Biochemist: A leucine on a target loop touches all three CDRs of our starting nanobody. The target is a nonstructural protein from an unclassified Microviridae phage.

Target: MLSKLFGIYDSKVGAWLQPFYSQSVGSAERAIERLVADPEHNFCQYASDFTLFELGSFDDATGLHSMLSTPHSLGLFVNYKRRNLEETAVSRVSG

Starting nanobody: EVQLVESGGGLVQAGGSLRLSCAASGFTISNDYMTWYRQAPGKEREWVAAIYSGGRTGYADSVKGRFTISRDNSKNTVYLQMNSLKPEDTAVYYCNVYENLSVDNMKFYWGQGTQVTVSS

In silico complex, binder last:
Amino acid sequence: MLSKLFGIYDSKVGAWLQPFYSQSVGSAERAIERLVADPEHNFCQYASDFTLFELGSFDDATGLHSMLSTPHSLGLFVNYKRRNLEETAVSRVSG
Amino acid sequence: EVQLVESGGGLVQAGGSLRLSCAASGFTISNDYMTWYRQAPGKEREWVAAIYSGGRTGYADSVKGRFTISRDNSKNTVYLQMNSLKPEDTAVYYCNVYENLSVDNMKFYWGQGTQVTVSS
Repeated sequence: MLSKLFGIYDSKVGAWLQPFYSQSVGSAERAIERLVADPEHNFCQYASDFTLFELGSFDDATGLHSMLSTPHSLGLFVNYKRRNLEETAVSRVSG
Repeated sequence: EVQLVESGGGLVQAGGSLRLSCAASGFTISNDYMTWYRQAPGKEREWVAAIYSGGRTGYADSVKGRFTISRDNSKNTVYLQMNSLKPEDTAVYYCNVYENLSVDNMKFYWGQGTQVTVSS
């Protein structure tokens, strides 16, 4: 079974938060959407300074990671706020 | 449960120094990263400094060269050494911790804050 490995890069510091696993890109993206939607979290206030990346995968049959040659950007956290705004804007257009 | 207790605030003259402490319980500070934020009256809360699990640090431009973030893992405590204090540094200072237990359990925790007042 392959799990996907993700990272969050903090451009204010030039450092990575500890990586995490998820079963899919979609589940990782939904976690970010929840984080940036909460005004009590600094991810909401500083969403332009954090970027989600896919880093690789882990195979539980072999115990080995398969790392991407370059981290693959899944976008700035602010883009995940704009996903919610875009959905809201589409709804408002109908009114 | 994660608890954060800030201390070390007070009244100080411009040019002076203070050392803030943030003691954590229910969380091991060496496992992730901790940050200091501050909020002056009528202003948005602003990021001040961060220290990551690997020891890398970062500072807001307004405090760079004057403030130093550090940690003592044996005391589970993060410090903010504030030198050359200015009236503009007057604020409530909060520590914050990021806890990454899983993709479905990523949480931020805040302390109650400690007041720093810098008189001119």

Structural biologist: That leucine is L17, numbering each chain sequentially rather than by an antibody scheme. Nearby lie the target's D10, V13, F20, L35 and F43. All structures and binding effects here are computed, and none is tested experimentally.

Biochemist: Tell me whether Y33R+K107R in the nanobody affects binding.

Structural biologist: It seems to: predicted binding weakens. In CDR1, arginine trades tyrosine's packing on the target's L17 for a salt bridge to D10, perhaps a poor exchange. Position 107 in CDR3 makes no lasting contact either way. The start remains the baseline.

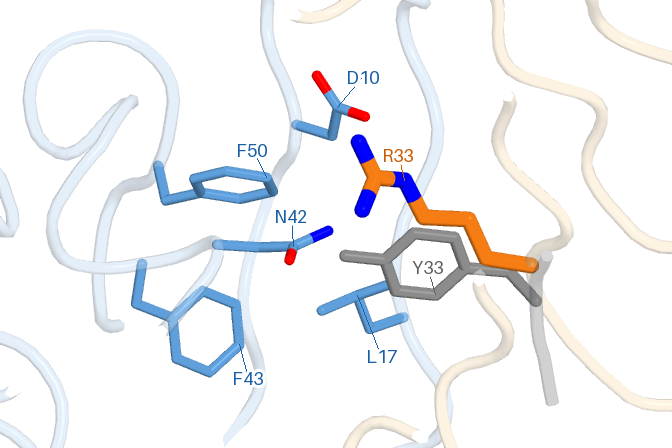
Y33R near target D10 and L17, with the old side chain gray, the new one orange and target residues blue. Dashes in these pictures mark polar contacts in a single prediction; only those that persist from model to model count as bonds in the text.

Biochemist: I'm worried D32Q+V103A might wreck binding. Should I be?

Structural biologist: No, predicted binding hardly moves, so the baseline stays. Position 32 in CDR1 only grazes the target's Q18 either way. In CDR3, alanine keeps valine's contacts with target F20 and S22 and adds backbone hydrogen bonds to Y21 and R34, possibly offsetting the loss of the nanobody's D104 salt bridge to R34.

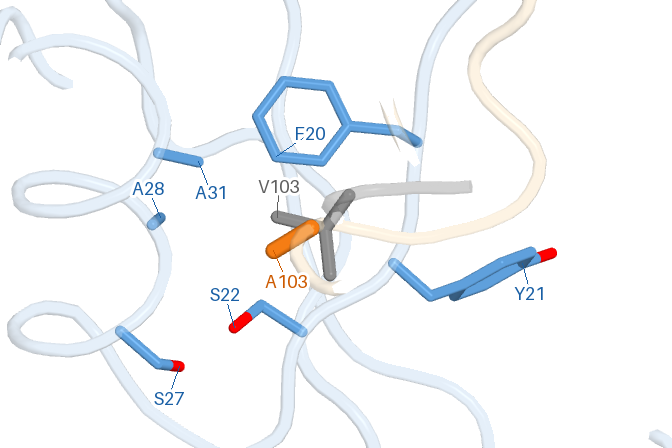
V103A near target F20, Y21 and S22.

Biochemist: Does N100I+F108S improve complementarity with the target?

Structural biologist: Yes, predicted binding improves, making this variant the baseline. Both substitutions lie in CDR3. Isoleucine replaces asparagine's hydrogen bond to the target's Q18 backbone with hydrophobic packing on L17 and F20. Serine gives up phenylalanine's packing on target H41, N42 and F43, just brushing H41. This pair alone can't apportion the credit.

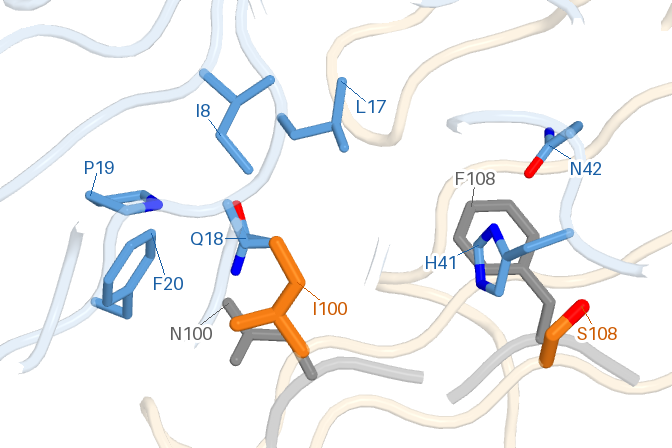
N100I+F108S near target L17, F20 and H41.

Biochemist: Tell me whether Y33M+S53Y makes a difference.

Structural biologist: It doesn't appear to in the model, and the baseline holds. Methionine loses tyrosine's contact with the target's L17, so that contact may be dispensable. Neither residue at 53, in CDR2, engages the target steadily.

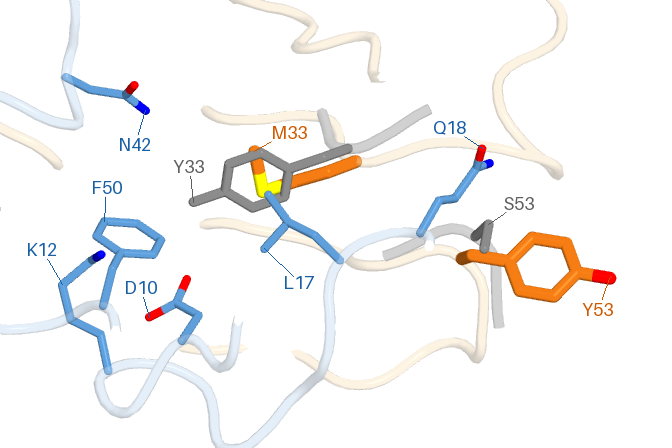
Y33M+S53Y near target L17 and Q18.

Biochemist: Should I worry about R56Y+Y98W?

Structural biologist: Yes, binding is predicted to worsen sharply, so neither is kept. In CDR2, tyrosine retains the target's A15 but loses arginine's V13 contact and hydrogen bond to the G14 backbone. In CDR3, tryptophan keeps target L35 and F43 but leaves L17 for H41, perhaps too bulky to sit as tyrosine does.

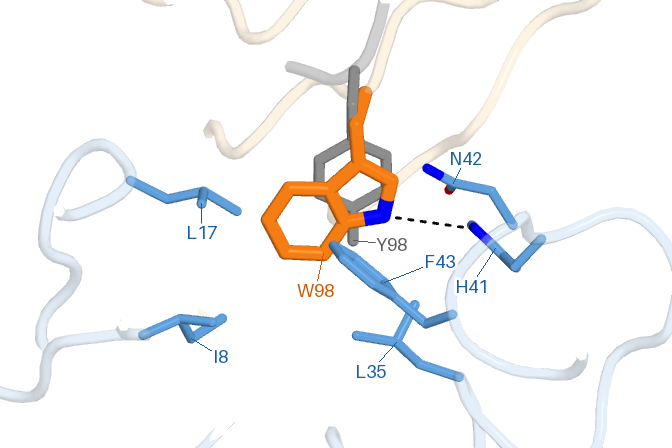
Y98W near target L17, L35, H41 and F43.

Biochemist: Does Y33F+Y52L give a better fit?

Structural biologist: No, predicted binding worsens, and the baseline stands. Phenylalanine still meets the target's L17. In CDR2, however, Y52 hydrogen-bonds to target D10 and covers V13, A15, W16 and L17, whereas leucine reaches only V13. The nanobody's R45 also loses its backbone hydrogen bond to target Q45.

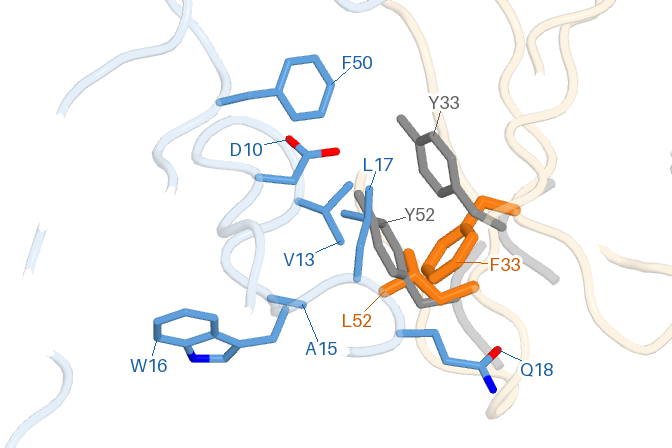
Y33F+Y52L near target D10, V13 and L17.

Biochemist: Tell me whether Y33W+Y98W changes binding.

Structural biologist: It seems to: predicted binding falls steeply, and the pair is dropped. W33 keeps the target's L17 and adds F43, while W98 again swaps L17 for H41. The nanobody's Y37 also loses target Y46. Both W98 variants fare badly, which implicates it without isolating it.

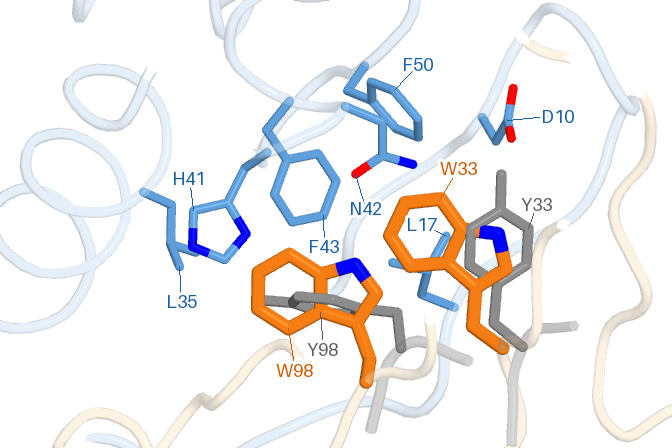
Y33W+Y98W near target L17, H41 and F43.

Biochemist: Could Y52F damage binding?

Structural biologist: Yes, predicted binding worsens, so tyrosine stays. The ring still lies against the target's V13, A15 and L17, but loses W16 and D10, hydrogen bond included. The hydroxyl appears useful in this background, and new contacts elsewhere with target N42 don't compensate.

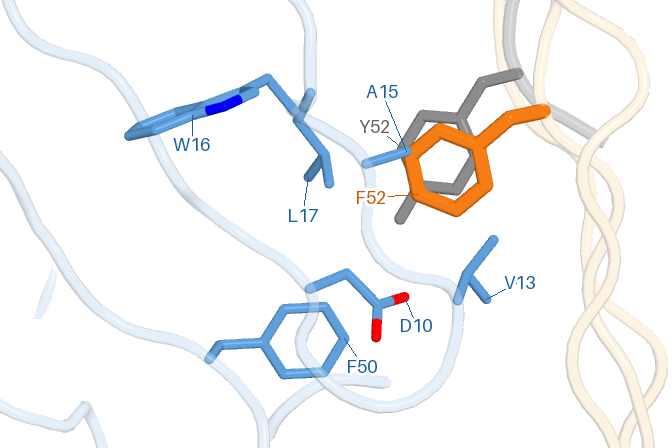
Y52F near target D10, V13, A15 and L17.

Biochemist: Does R56K+Y98F improve complementarity?

Structural biologist: Yes, modeled binding improves, and this becomes the baseline. Lysine preserves arginine's contacts and adds packing on the target's G14. Phenylalanine keeps target L17, L35 and F43, hydrophobic neighbors that may suit a ring without a hydroxyl. The nanobody's V103 also gains a backbone hydrogen bond to target R34. Either substitution could be responsible.

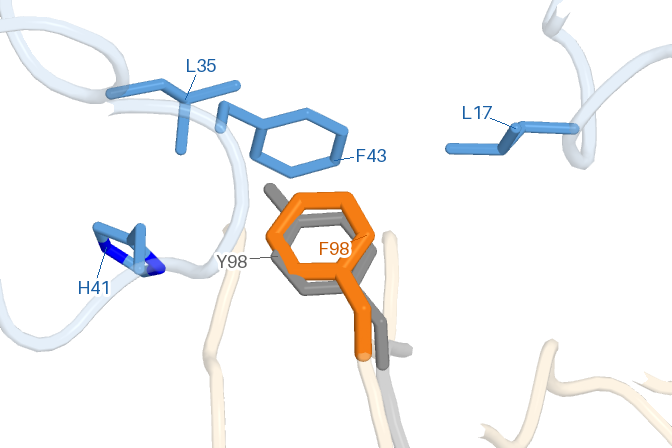
Y98F near target L17, L35 and F43.

Biochemist: Tell me whether E99M has any effect.

Structural biologist: It seems to: predicted binding improves, so M99 joins the baseline. Neither side chain at this CDR3 position holds onto the target, and the nanobody's Y37 loses a hydrogen bond to target N42. The contacts don't explain the gain.

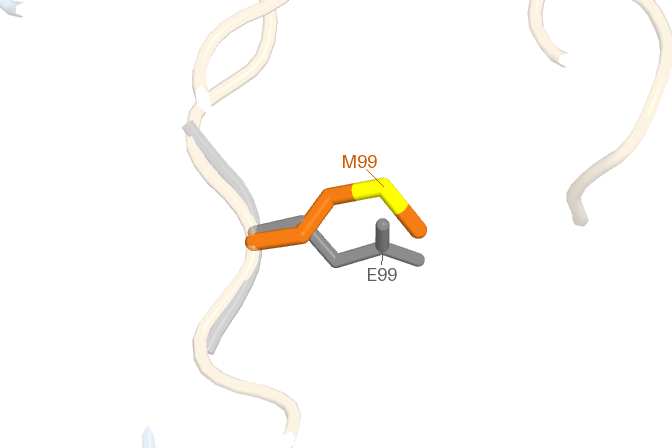
E99M, with no target residue close enough to draw.

Biochemist: I'm worried about Y33V+Y52L. Should I be?

Structural biologist: No, the prediction leaves binding about level, and the baseline is retained. Both tyrosines now hydrogen-bond to the target's D10, and the variant loses both bonds. Valine keeps target L17, while leucine keeps only V13 and A15. Those bonds evidently aren't always needed, though the contacts don't show why.

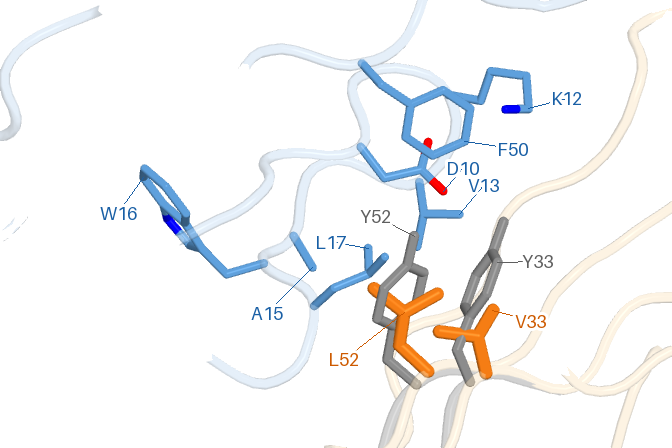
Y33V+Y52L near target D10, V13, A15 and L17.

Biochemist: Does Y52I+M106E fit the target better?

Structural biologist: No, predicted binding is much worse, so the baseline stays. Isoleucine loses the target's D10 but keeps tyrosine's other partners. In CDR3, glutamate gains a salt bridge to target R34 and keeps L35, but loses methionine's F20 contact. The nanobody's I100 also leaves target L17. Placing a charge against this hydrophobic patch may be costly.

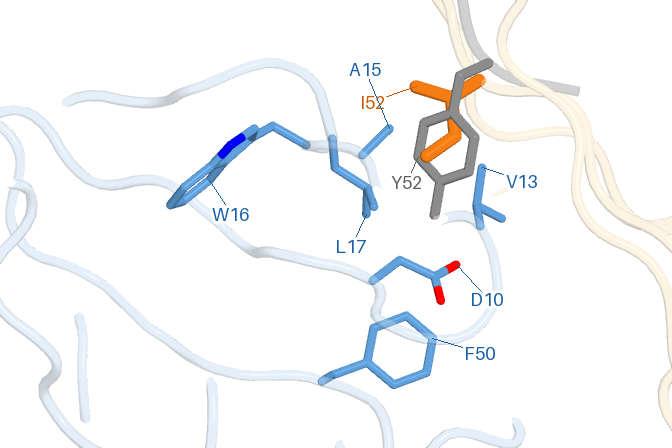
Y52I near target D10, V13, W16 and L17.

Biochemist: Tell me whether A50I matters for binding.

Structural biologist: It seems to: predicted binding weakens, and alanine stays. This CDR2 alanine skims the target's V13, and isoleucine adds only glancing contacts with D10 and N42. Its bulk may shift the framework, where Y37 and R45 gain polar contacts but W47 and W110 lose hydrogen bonds to target Y46 and E40.

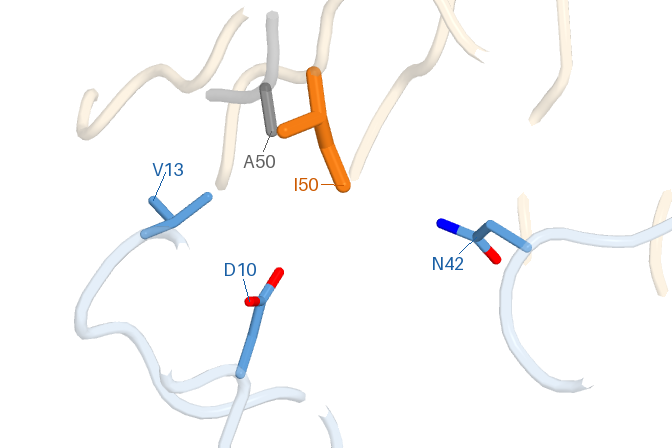
A50I near target D10, V13 and N42.

Biochemist: Is I100N a risk to binding?

Structural biologist: Yes, binding is predicted to worsen, so isoleucine remains. Asparagine recovers its hydrogen bond to the target's Q18 backbone and leans on Q18, but abandons L17 and F20. This lone reversal suggests that hydrophobic packing is worth more here than the polar bond.

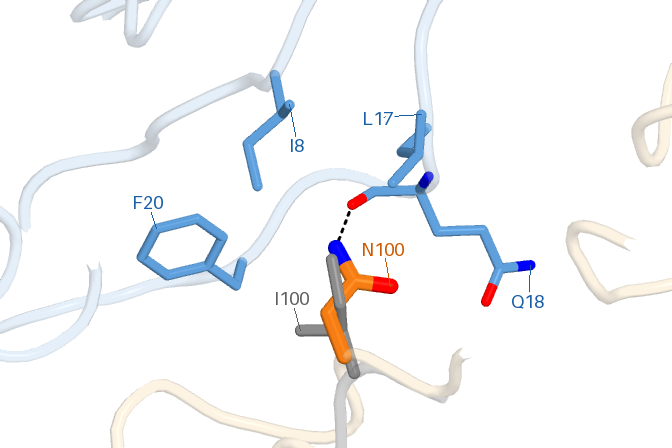
I100N near target L17, Q18 and F20.

Biochemist: Does Y52S+K56Y improve the match?

Structural biologist: No, predicted binding is essentially unchanged, as is the baseline. Serine gives up tyrosine's broad contacts, only grazing the target's V13 and A15. Y56 rests on A15, losing lysine's hold on V13 and G14. The nanobody's Y33 gains packing on target D10 and V13, which may compensate.

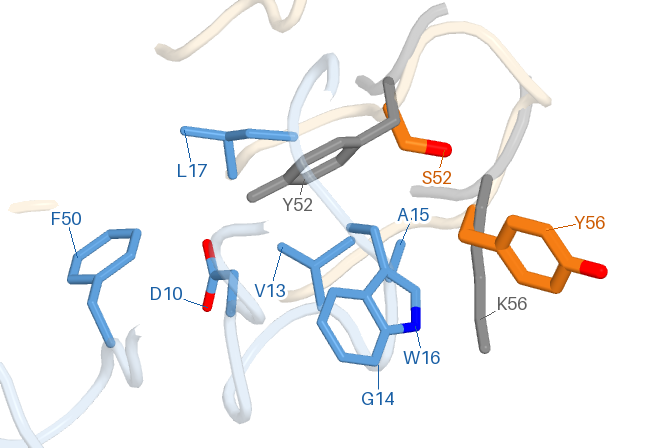
Y52S+K56Y near target D10, V13, G14 and A15.

Biochemist: Tell me whether F98M+D104W affects binding.

Structural biologist: It seems to: predicted binding weakens, and neither is adopted. Methionine keeps the target's F43 but trades L17 and L35 for H41 and N42. In CDR3, tryptophan replaces aspartate's salt bridge to target R34 with packing on S27, R30, A31 and R34. Either could hurt, though M98 resembles W98 in leaving L17.

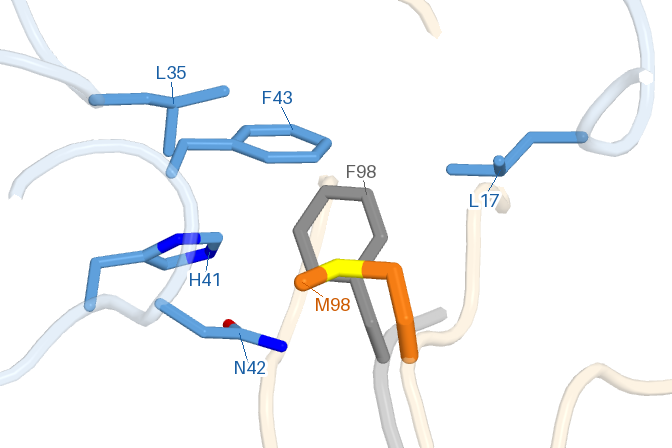
F98M near target L17, L35, H41 and F43.

Biochemist: Which design comes out best overall?

Structural biologist: The one carrying R56K+Y98F+E99M+N100I+F108S, predicted to bind far better than the start, with a confidently modeled interface.

Final nanobody: EVQLVESGGGLVQAGGSLRLSCAASGFTISNDYMTWYRQAPGKEREWVAAIYSGGKTGYADSVKGRFTISRDNSKNTVYLQMNSLKPEDTAVYYCNVFMILSVDNMKSYWGQGTQVTVSS

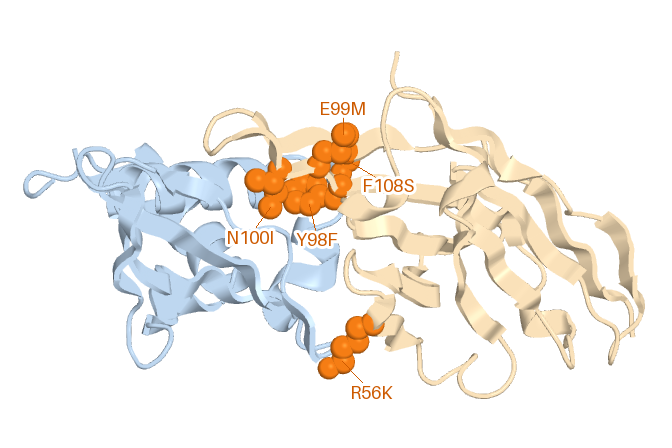
The final complex, with the target pale blue, the nanobody pale orange and side chains that differ from the start as orange spheres.

Biochemist: So what does this target want from a binder?

Structural biologist: The predictions favor hydrophobic CDR3 side chains over the target's L17, F20, L35 and F43: phenylalanine at 98, isoleucine at 100 and methionine at 106. They also favor M99, for unclear reasons, and a small residue at 50.

Around that patch, the nanobody's Y33 and Y52 hydrogen-bond to target D10, K56 reaches the G14 backbone, D104 pairs with R34 and S108 meets H41. Its framework Y37 and W47 cover target Y46. The polar links look more negotiable: Y52 beats phenylalanine, yet some paired substitutions replace it at no predicted cost.

The models argue against asparagine at 100 and isoleucine at 50. On the evidence of paired substitutions only, they also discourage tryptophan or methionine at 98, and giving up hydrophobic packing for a salt bridge at 33 or 106.